# Nanobody design against a Rhodobacterales PRC-barrel domain-containing protein

Target, a PRC-barrel domain-containing protein from Rhodobacterales (possibly a single domain of it): MTRFTSLALALGLAAAPALAETHMDTENLIRTRDITGGDIYTLNGPMDEDTWGNWEADGVGPDWNDIGEIEDIILDRSGQMVGIVAEVGGFLDIGDKHVLIPIEDMRLTPVDDKTYAVVTRKTEEQLEEMESVDEGWWN

Starting nanobody, numbered sequentially along the chain: EVQLVESGGGLVQPGGSLRLSCAASGGTSSLSIIGWFRQAPGKEREFVAAISWSDGSTAYADSVKGRFTISADNSKNTAYLQMNSLKPEDTAVYYCAKFLLRNPKDWGQGTLVTVSS

The predicted pose of the binder on its target:
Amino acid sequence: MTRFTSLALALGLAAAPALAETHMDTENLIRTRDITGGDIYTLNGPMDEDTWGNWEADGVGPDWNDIGEIEDIILDRSGQMVGIVAEVGGFLDIGDKHVLIPIEDMRLTPVDDKTYAVVTRKTEEQLEEMESVDEGWWN
Amino acid sequence: EVQLVESGGGLVQPGGSLRLSCAASGGTSSLSIIGWFRQAPGKEREFVAAISWSDGSTAYADSVKGRFTISADNSKNTAYLQMNSLKPEDTAVYYCAKFLLRNPKDWGQGTLVTVSS
């Protein structure tokens, strides 16, 4: 009675260290196109620093002032959002300007499932006095 | 705080001309829009013309394009509305307003323009 052991060649897949499957929860993500083209608002009054630091807007406040549009999202070289370019003021396509609003002076707020606005703690008077963004750089 | 004083209204015949002035005083701003609005009896206030102090750009209501010209003299803090080829339908109280960003904030008391034979 002759036994022959069959040699099964098991090819082990050399697993490179598995790339961690990056699962991003899309329900908590915002696309940049959901922000650009949206409106920017001022608050109806001052908010103290502690409240502002921990505050999360939910919708557009009924007494907020619509003061412009979000033109661009500004990232640093690490890819972190550091601010926006907003077009503020203007009437019938005259008298507007572009200003750079730092991330620390703004909050995103949902308008609907695909649209966000910005609210800034800067006052209308402060925005009117801000320098325009350098158009040679941004434009 | 910003005070606006209109002047130059009056009675004029159809086809005539009139120049309105809006003198601004008080307040400070490096960016501002001055607008002219008008209100005929029984009607809502309507836009006429606007100018940006910063770059001199202008806008006009369709009903006045080609007949009215807005201008500004920053040294006098004054805006002007030159009204030519006046028509009876231009009869109204004319108001100037200074904008804060995109909204009219400060208003003058108005000057009456009557276009009548």

All structures and binding outcomes here were computed, not measured.

1. Introducing S32D/T58I/F99N was predicted to lower binding sharply relative to the starting design. In CDR3, F99 had rested against target F91, while S32 (CDR1) and T58 (CDR2) only grazed target E128 and I94. The variant could not be placed reliably on the target. Losing an aromatic contact and putting an acid near a glutamate could both have hurt, but the edits were not tested separately.

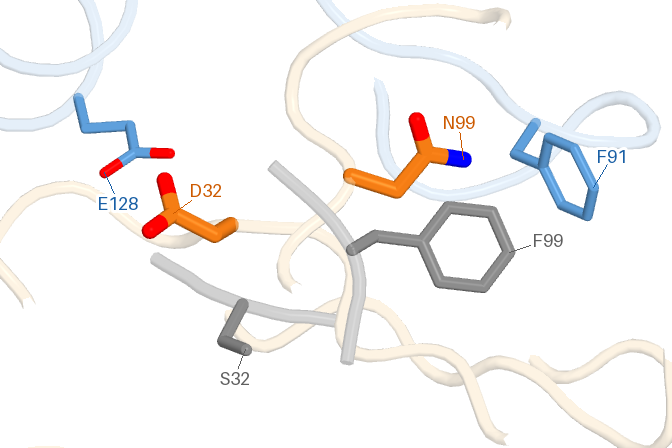
F99N and S32D near target F91 and E128, with old side chains in gray, new ones in orange and target residues in blue. Here and below, any dashes link polar atoms that lie close in one sampled model; some don't hold up in repeat predictions, and the text doesn't count them.

2. The T28N/S30Y/S32G variant gained predicted affinity and became the best design so far. In CDR1, T28 had only brushed target E129, whereas N28 lay against target E125 and hydrogen-bonded to it. Y30 and G32 made only marginal contact. Elsewhere, binder L31 met target E125, framework F37 met target F91, and N103 bonded to the backbone of target D66, although I33 and L100 gave up some packing. A better fit of CDR1 against the acidic helix may explain the gain.

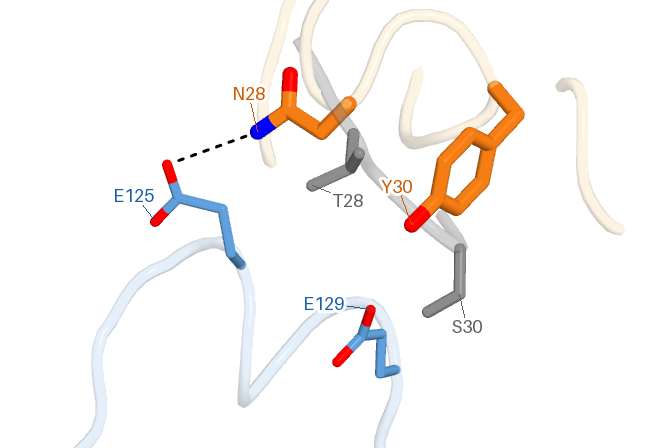
T28N and S30Y near target E125 and E129, with the old binder superposed on the new pose.

3. Modelled with the target, S52R/L100M appeared to be a weaker binder than the best design so far and was dropped. In CDR2, R52 reached the backbone of target G95 with a hydrogen bond, where S52 had made little contact. In CDR3, M100 kept the leucine's contacts with target E124 and E125 and added E128. Binder S57 lost its contact with target I94, but the contacts do not clearly explain the decline.

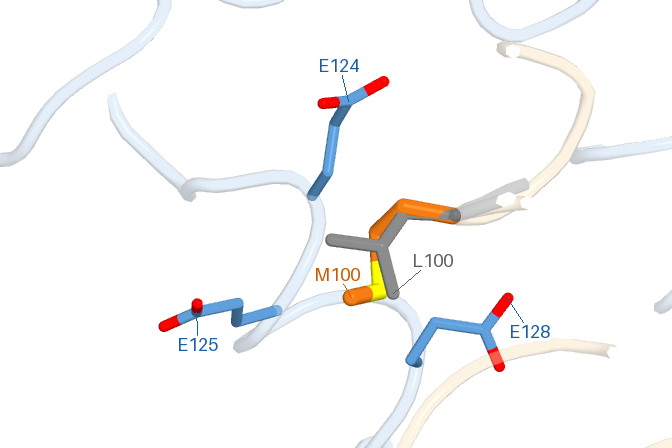
L100M beside target E124, E125 and E128.

4. For N28T/I33V, binding was expected to be much weaker than for the best design so far. Restoring threonine at CDR1 position 28 removed the hydrogen bond to target E125, and the shorter V33 only skimmed target I94, which I33 had pressed against. Binder L31 and F37 also lost their contacts with target E125 and F91. A new salt bridge from binder K98 to target E128 apparently did not compensate.

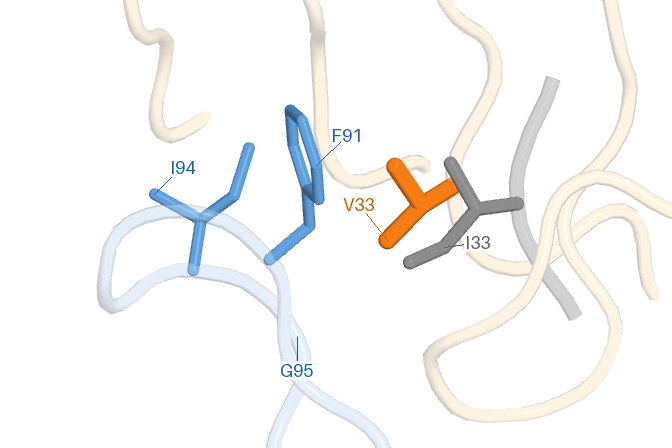
I33V near target F91, I94 and G95.

5. Introducing G32A/N103P lowered predicted binding steeply, and the model found no dependable pose. In CDR3, N103 had hydrogen-bonded to target E124 and the backbone of target D66. Proline cannot donate such bonds and restricts the loop's shape. G32 had little target contact, but glycine may permit a CDR1 conformation that alanine disfavors, so either edit could be responsible.

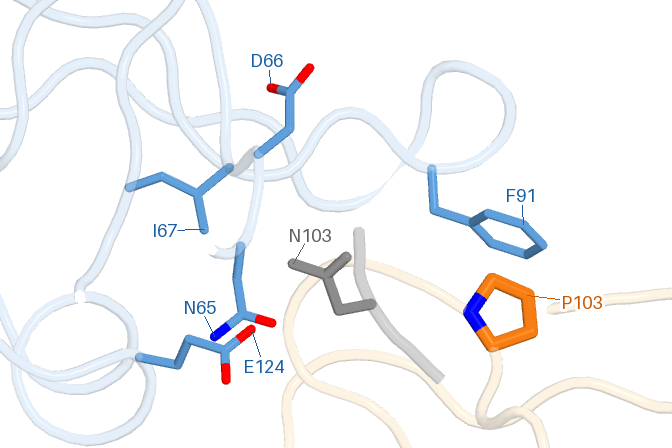
N103P near target N65, D66, I67, F91 and E124, with the variant superposed on the earlier design's pose.

6. The A50L/L100H/L101N variant lost much of its predicted affinity and had no credible pose. L101 in CDR3 had nestled among target I67, V88, G89, E124, L127 and E128, with a backbone hydrogen bond to E128. Polar asparagine probably suits this partly hydrophobic pocket poorly. The other edits enlarged A50 (CDR2), which sat against target F91, and replaced L100, which lay along target E124 and E125.

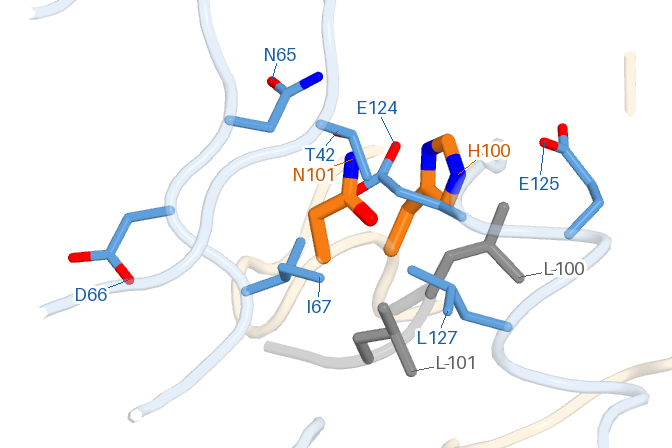
L101N and L100H near target D66, I67, E124, E125 and L127, with the variant superposed on the earlier design's pose.

7. In the model, L101Y/R102Y appeared to be a far weaker binder, again without a reliable pose. Tyrosine may be too bulky for the pocket that held L101. Next along CDR3, R102 had formed salt bridges with target D66 and E69 and a hydrogen bond to the backbone of target G89. A neutral tyrosine cannot replace that charge pairing.

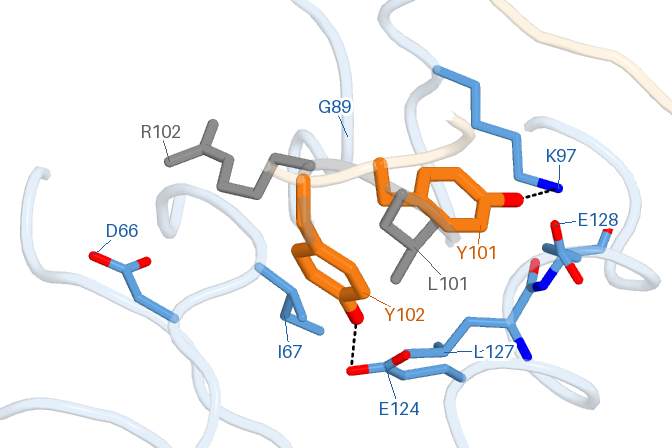
L101Y and R102Y near target D66, I67, G89, E124, L127 and E128.

8. For N28H/I51V, binding was expected to be stronger, and this variant became the best design so far. H28 still lay against target E125 but lacked the asparagine's hydrogen bond, so that bond was apparently dispensable. In CDR2, V51 only grazed target I94, as I51 had. Binder K105 gained a hydrogen bond to target N65, while binder E1 came close to the like-charged target E125. These mixed changes do not clearly explain the gain.

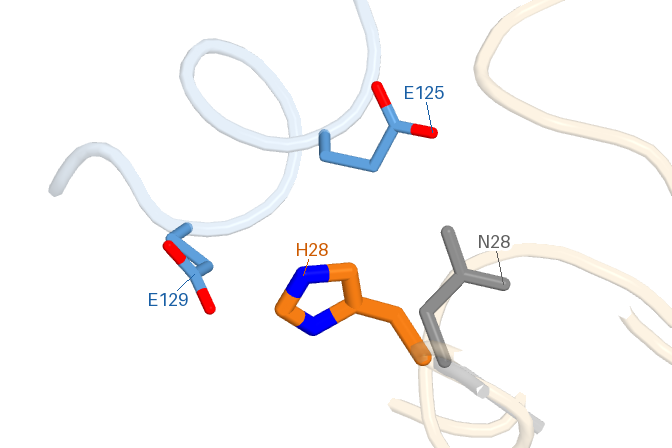
N28H beside target E125 and E129.

9. Introducing Y30L/F99L/L101I was predicted to lower binding greatly, and no trustworthy pose emerged. In the best design so far, Y30 hydrogen-bonded to target E129, which a leucine side chain cannot do. The CDR3 edits stayed hydrophobic, but removed the ring next to target F91 and put a beta-branched residue in the pocket by target I67 and L127. Shape may matter as much as hydrophobicity here, though no edit was isolated.

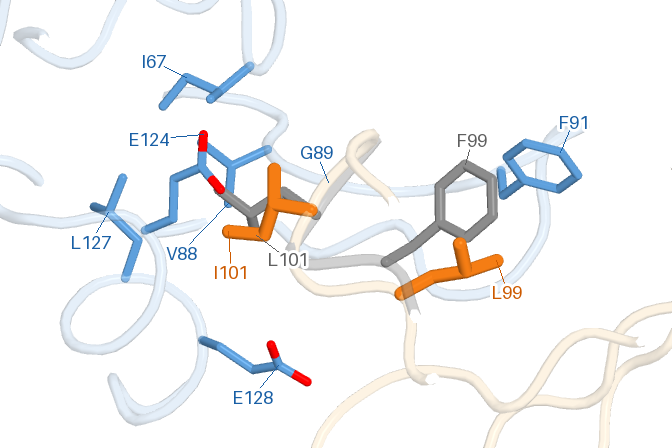
L101I and F99L near target I67, V88, G89, F91, L127 and E128.

10. The A59V/L100K variant lost predicted affinity by a wide margin. In CDR2, V59 touched target L92 and I94 just as alanine had, and K100 added contact with target E128 and a salt bridge to target E125. However, binder H28 lost its contact with E125 and Y30 its bond to target E129. Lysine seems a natural match for this acidic helix, but it may have competed with CDR1 for the same surface.

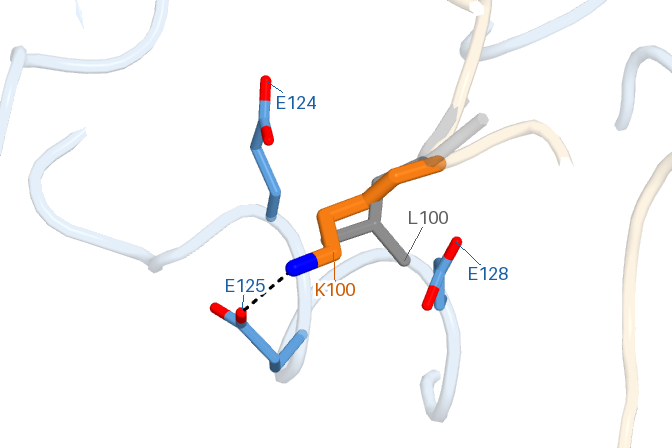
L100K beside target E124, E125 and E128.

11. Modelled in complex, V51I/R102T appeared to bind more weakly than the best design so far. Position 51 remained at the margin of the interface. T102 touched target G89 but lost the arginine's salt bridges to target D66 and E69, a plausible cause of the decline. Binder H28 and Y30 also lost their contacts with the target helix.

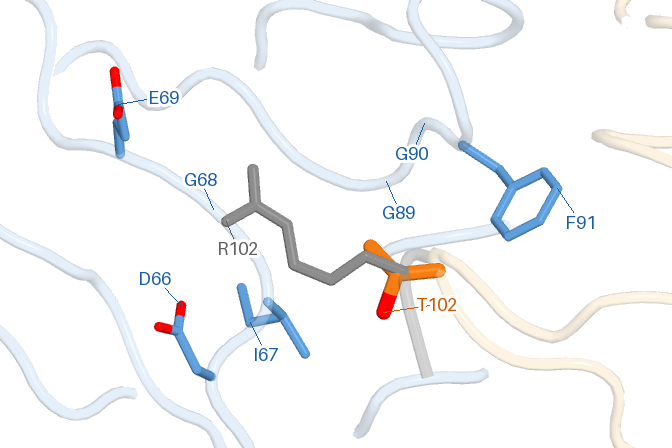
R102T near target D66, E69, G89 and their neighbors.

12. For H28T/Y30S, we would expect much weaker binding than for the best design so far. Both CDR1 positions returned to their starting residues, and neither held a lasting contact, whereas H28 had met target E125 and Y30 had bonded to target E129. Binder L31 also came away from target E125 and E128. With the edits confined to this pair, the result suggests that the larger side chains together help seat CDR1 on the helix.

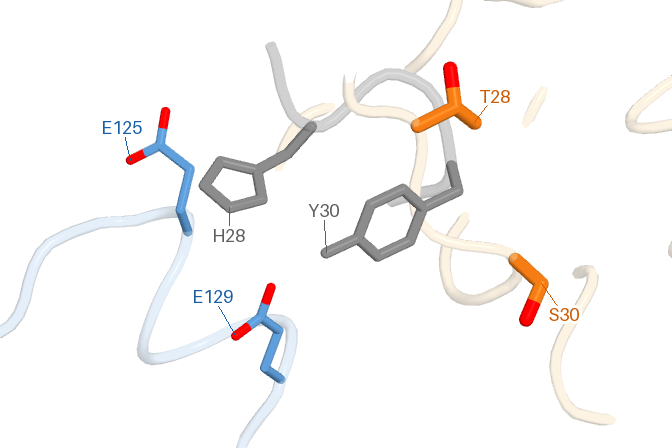
H28T and Y30S near target E125 and E129.

13. Introducing A50L/F99Y cut predicted binding heavily and left no convincing pose. A50 and F99 had both contacted target F91, and both edits added bulk around that ring, with tyrosine also bringing a polar hydroxyl. Crowding is a reasonable inference and fits the earlier variant containing A50L, although that edit was never tested alone.

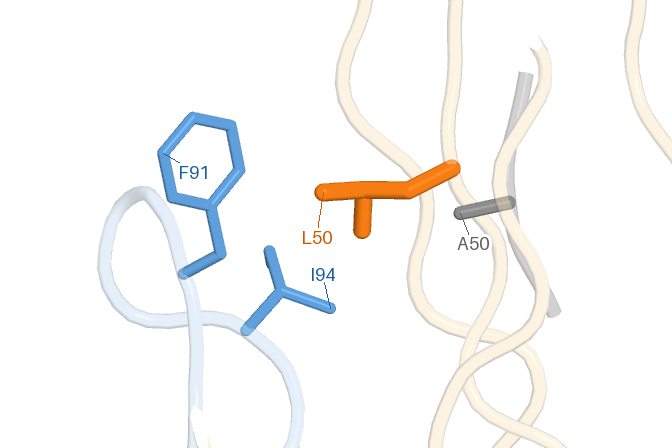
A50L near target F91 and I94.

14. The S57D/R102S/K105G variant lost predicted affinity. In CDR2, D57 kept the serine's contact with target I94. S102 hydrogen-bonded to the backbone of target G89 and G90 but gave up the salt bridges to target D66 and E69. At the end of CDR3, G105 lost the lysine's bond to target N65 and its salt bridge to target E124. Removing positive charge and adding an acid probably suited this acidic target poorly, and CDR1 contacts were lost too.

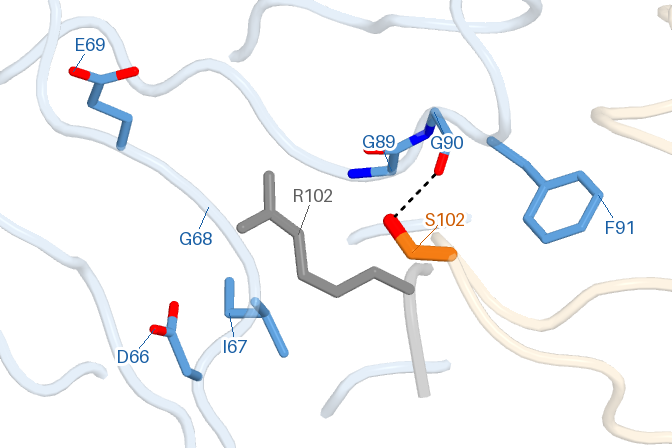
R102S near target D66, E69, G89 and G90.

15. When modelled, Y30P/L31G appeared to be a far weaker binder than the best design so far. P30 lost the tyrosine's bond to target E129, and G31 only brushed target E128, where L31 had lain across E125, E128 and E129. Binder H28 also left target E125. The loss of both large side chains, perhaps with a change in loop shape, seems to have loosened CDR1 from the helix.

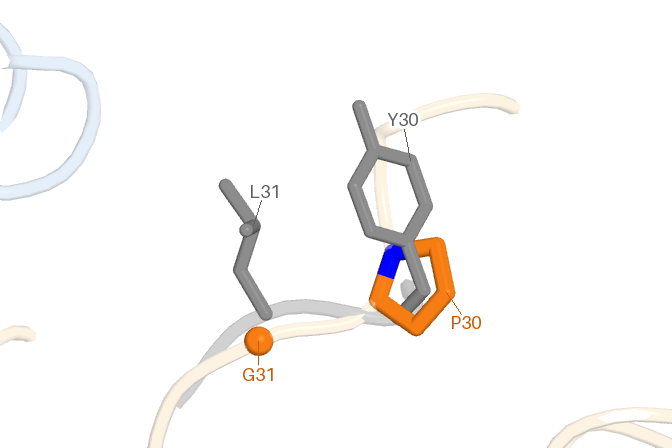
L31G and Y30P, with the old binder superposed on the new pose and no target residue near enough to be drawn.

The best design overall was variant 8, which carried T28H/S30Y/S32G/I51V relative to the start. It was predicted to bind far better than the starting design, with moderate confidence in the modelled interface.

Final sequence: EVQLVESGGGLVQPGGSLRLSCAASGGHSYLGIIGWFRQAPGKEREFVAAVSWSDGSTAYADSVKGRFTISADNSKNTAYLQMNSLKPEDTAVYYCAKFLLRNPKDWGQGTLVTVSS

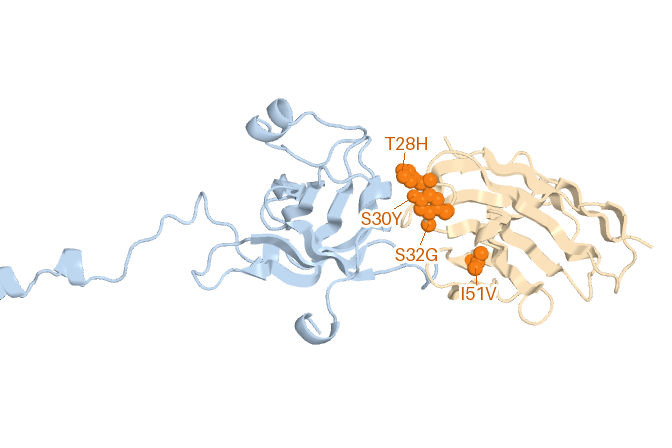
The final complex, with the target in pale blue, the binder in pale orange and side chains that differ from the start as orange spheres.

The predictions favor a binder that covers both the target's hydrophobic loop and the acidic surfaces nearby. Around target F91, L92 and I94, they favor hydrophobic binder residues I33, F37, F47 and F99, with small alanines at 50 and 59. In CDR3, they favor leucine at 100 along the helix and at 101 in the pocket lined by target I67, V88 and L127. Positive R102 pairs with target D66 and E69, positive K105 with target E124, and N103 supplies hydrogen bonds. In CDR1, they favor the sizeable H28, Y30 and L31 against target E125, E128 and E129.

The models argue against shrinking those CDR1 side chains, crowding target F91, reshaping L101 or removing the charge at 102. They also caution against accepting a new salt bridge at the expense of CDR1 contacts. Because every variant combined edits, these preferences are firmer for groups of positions than for any single residue.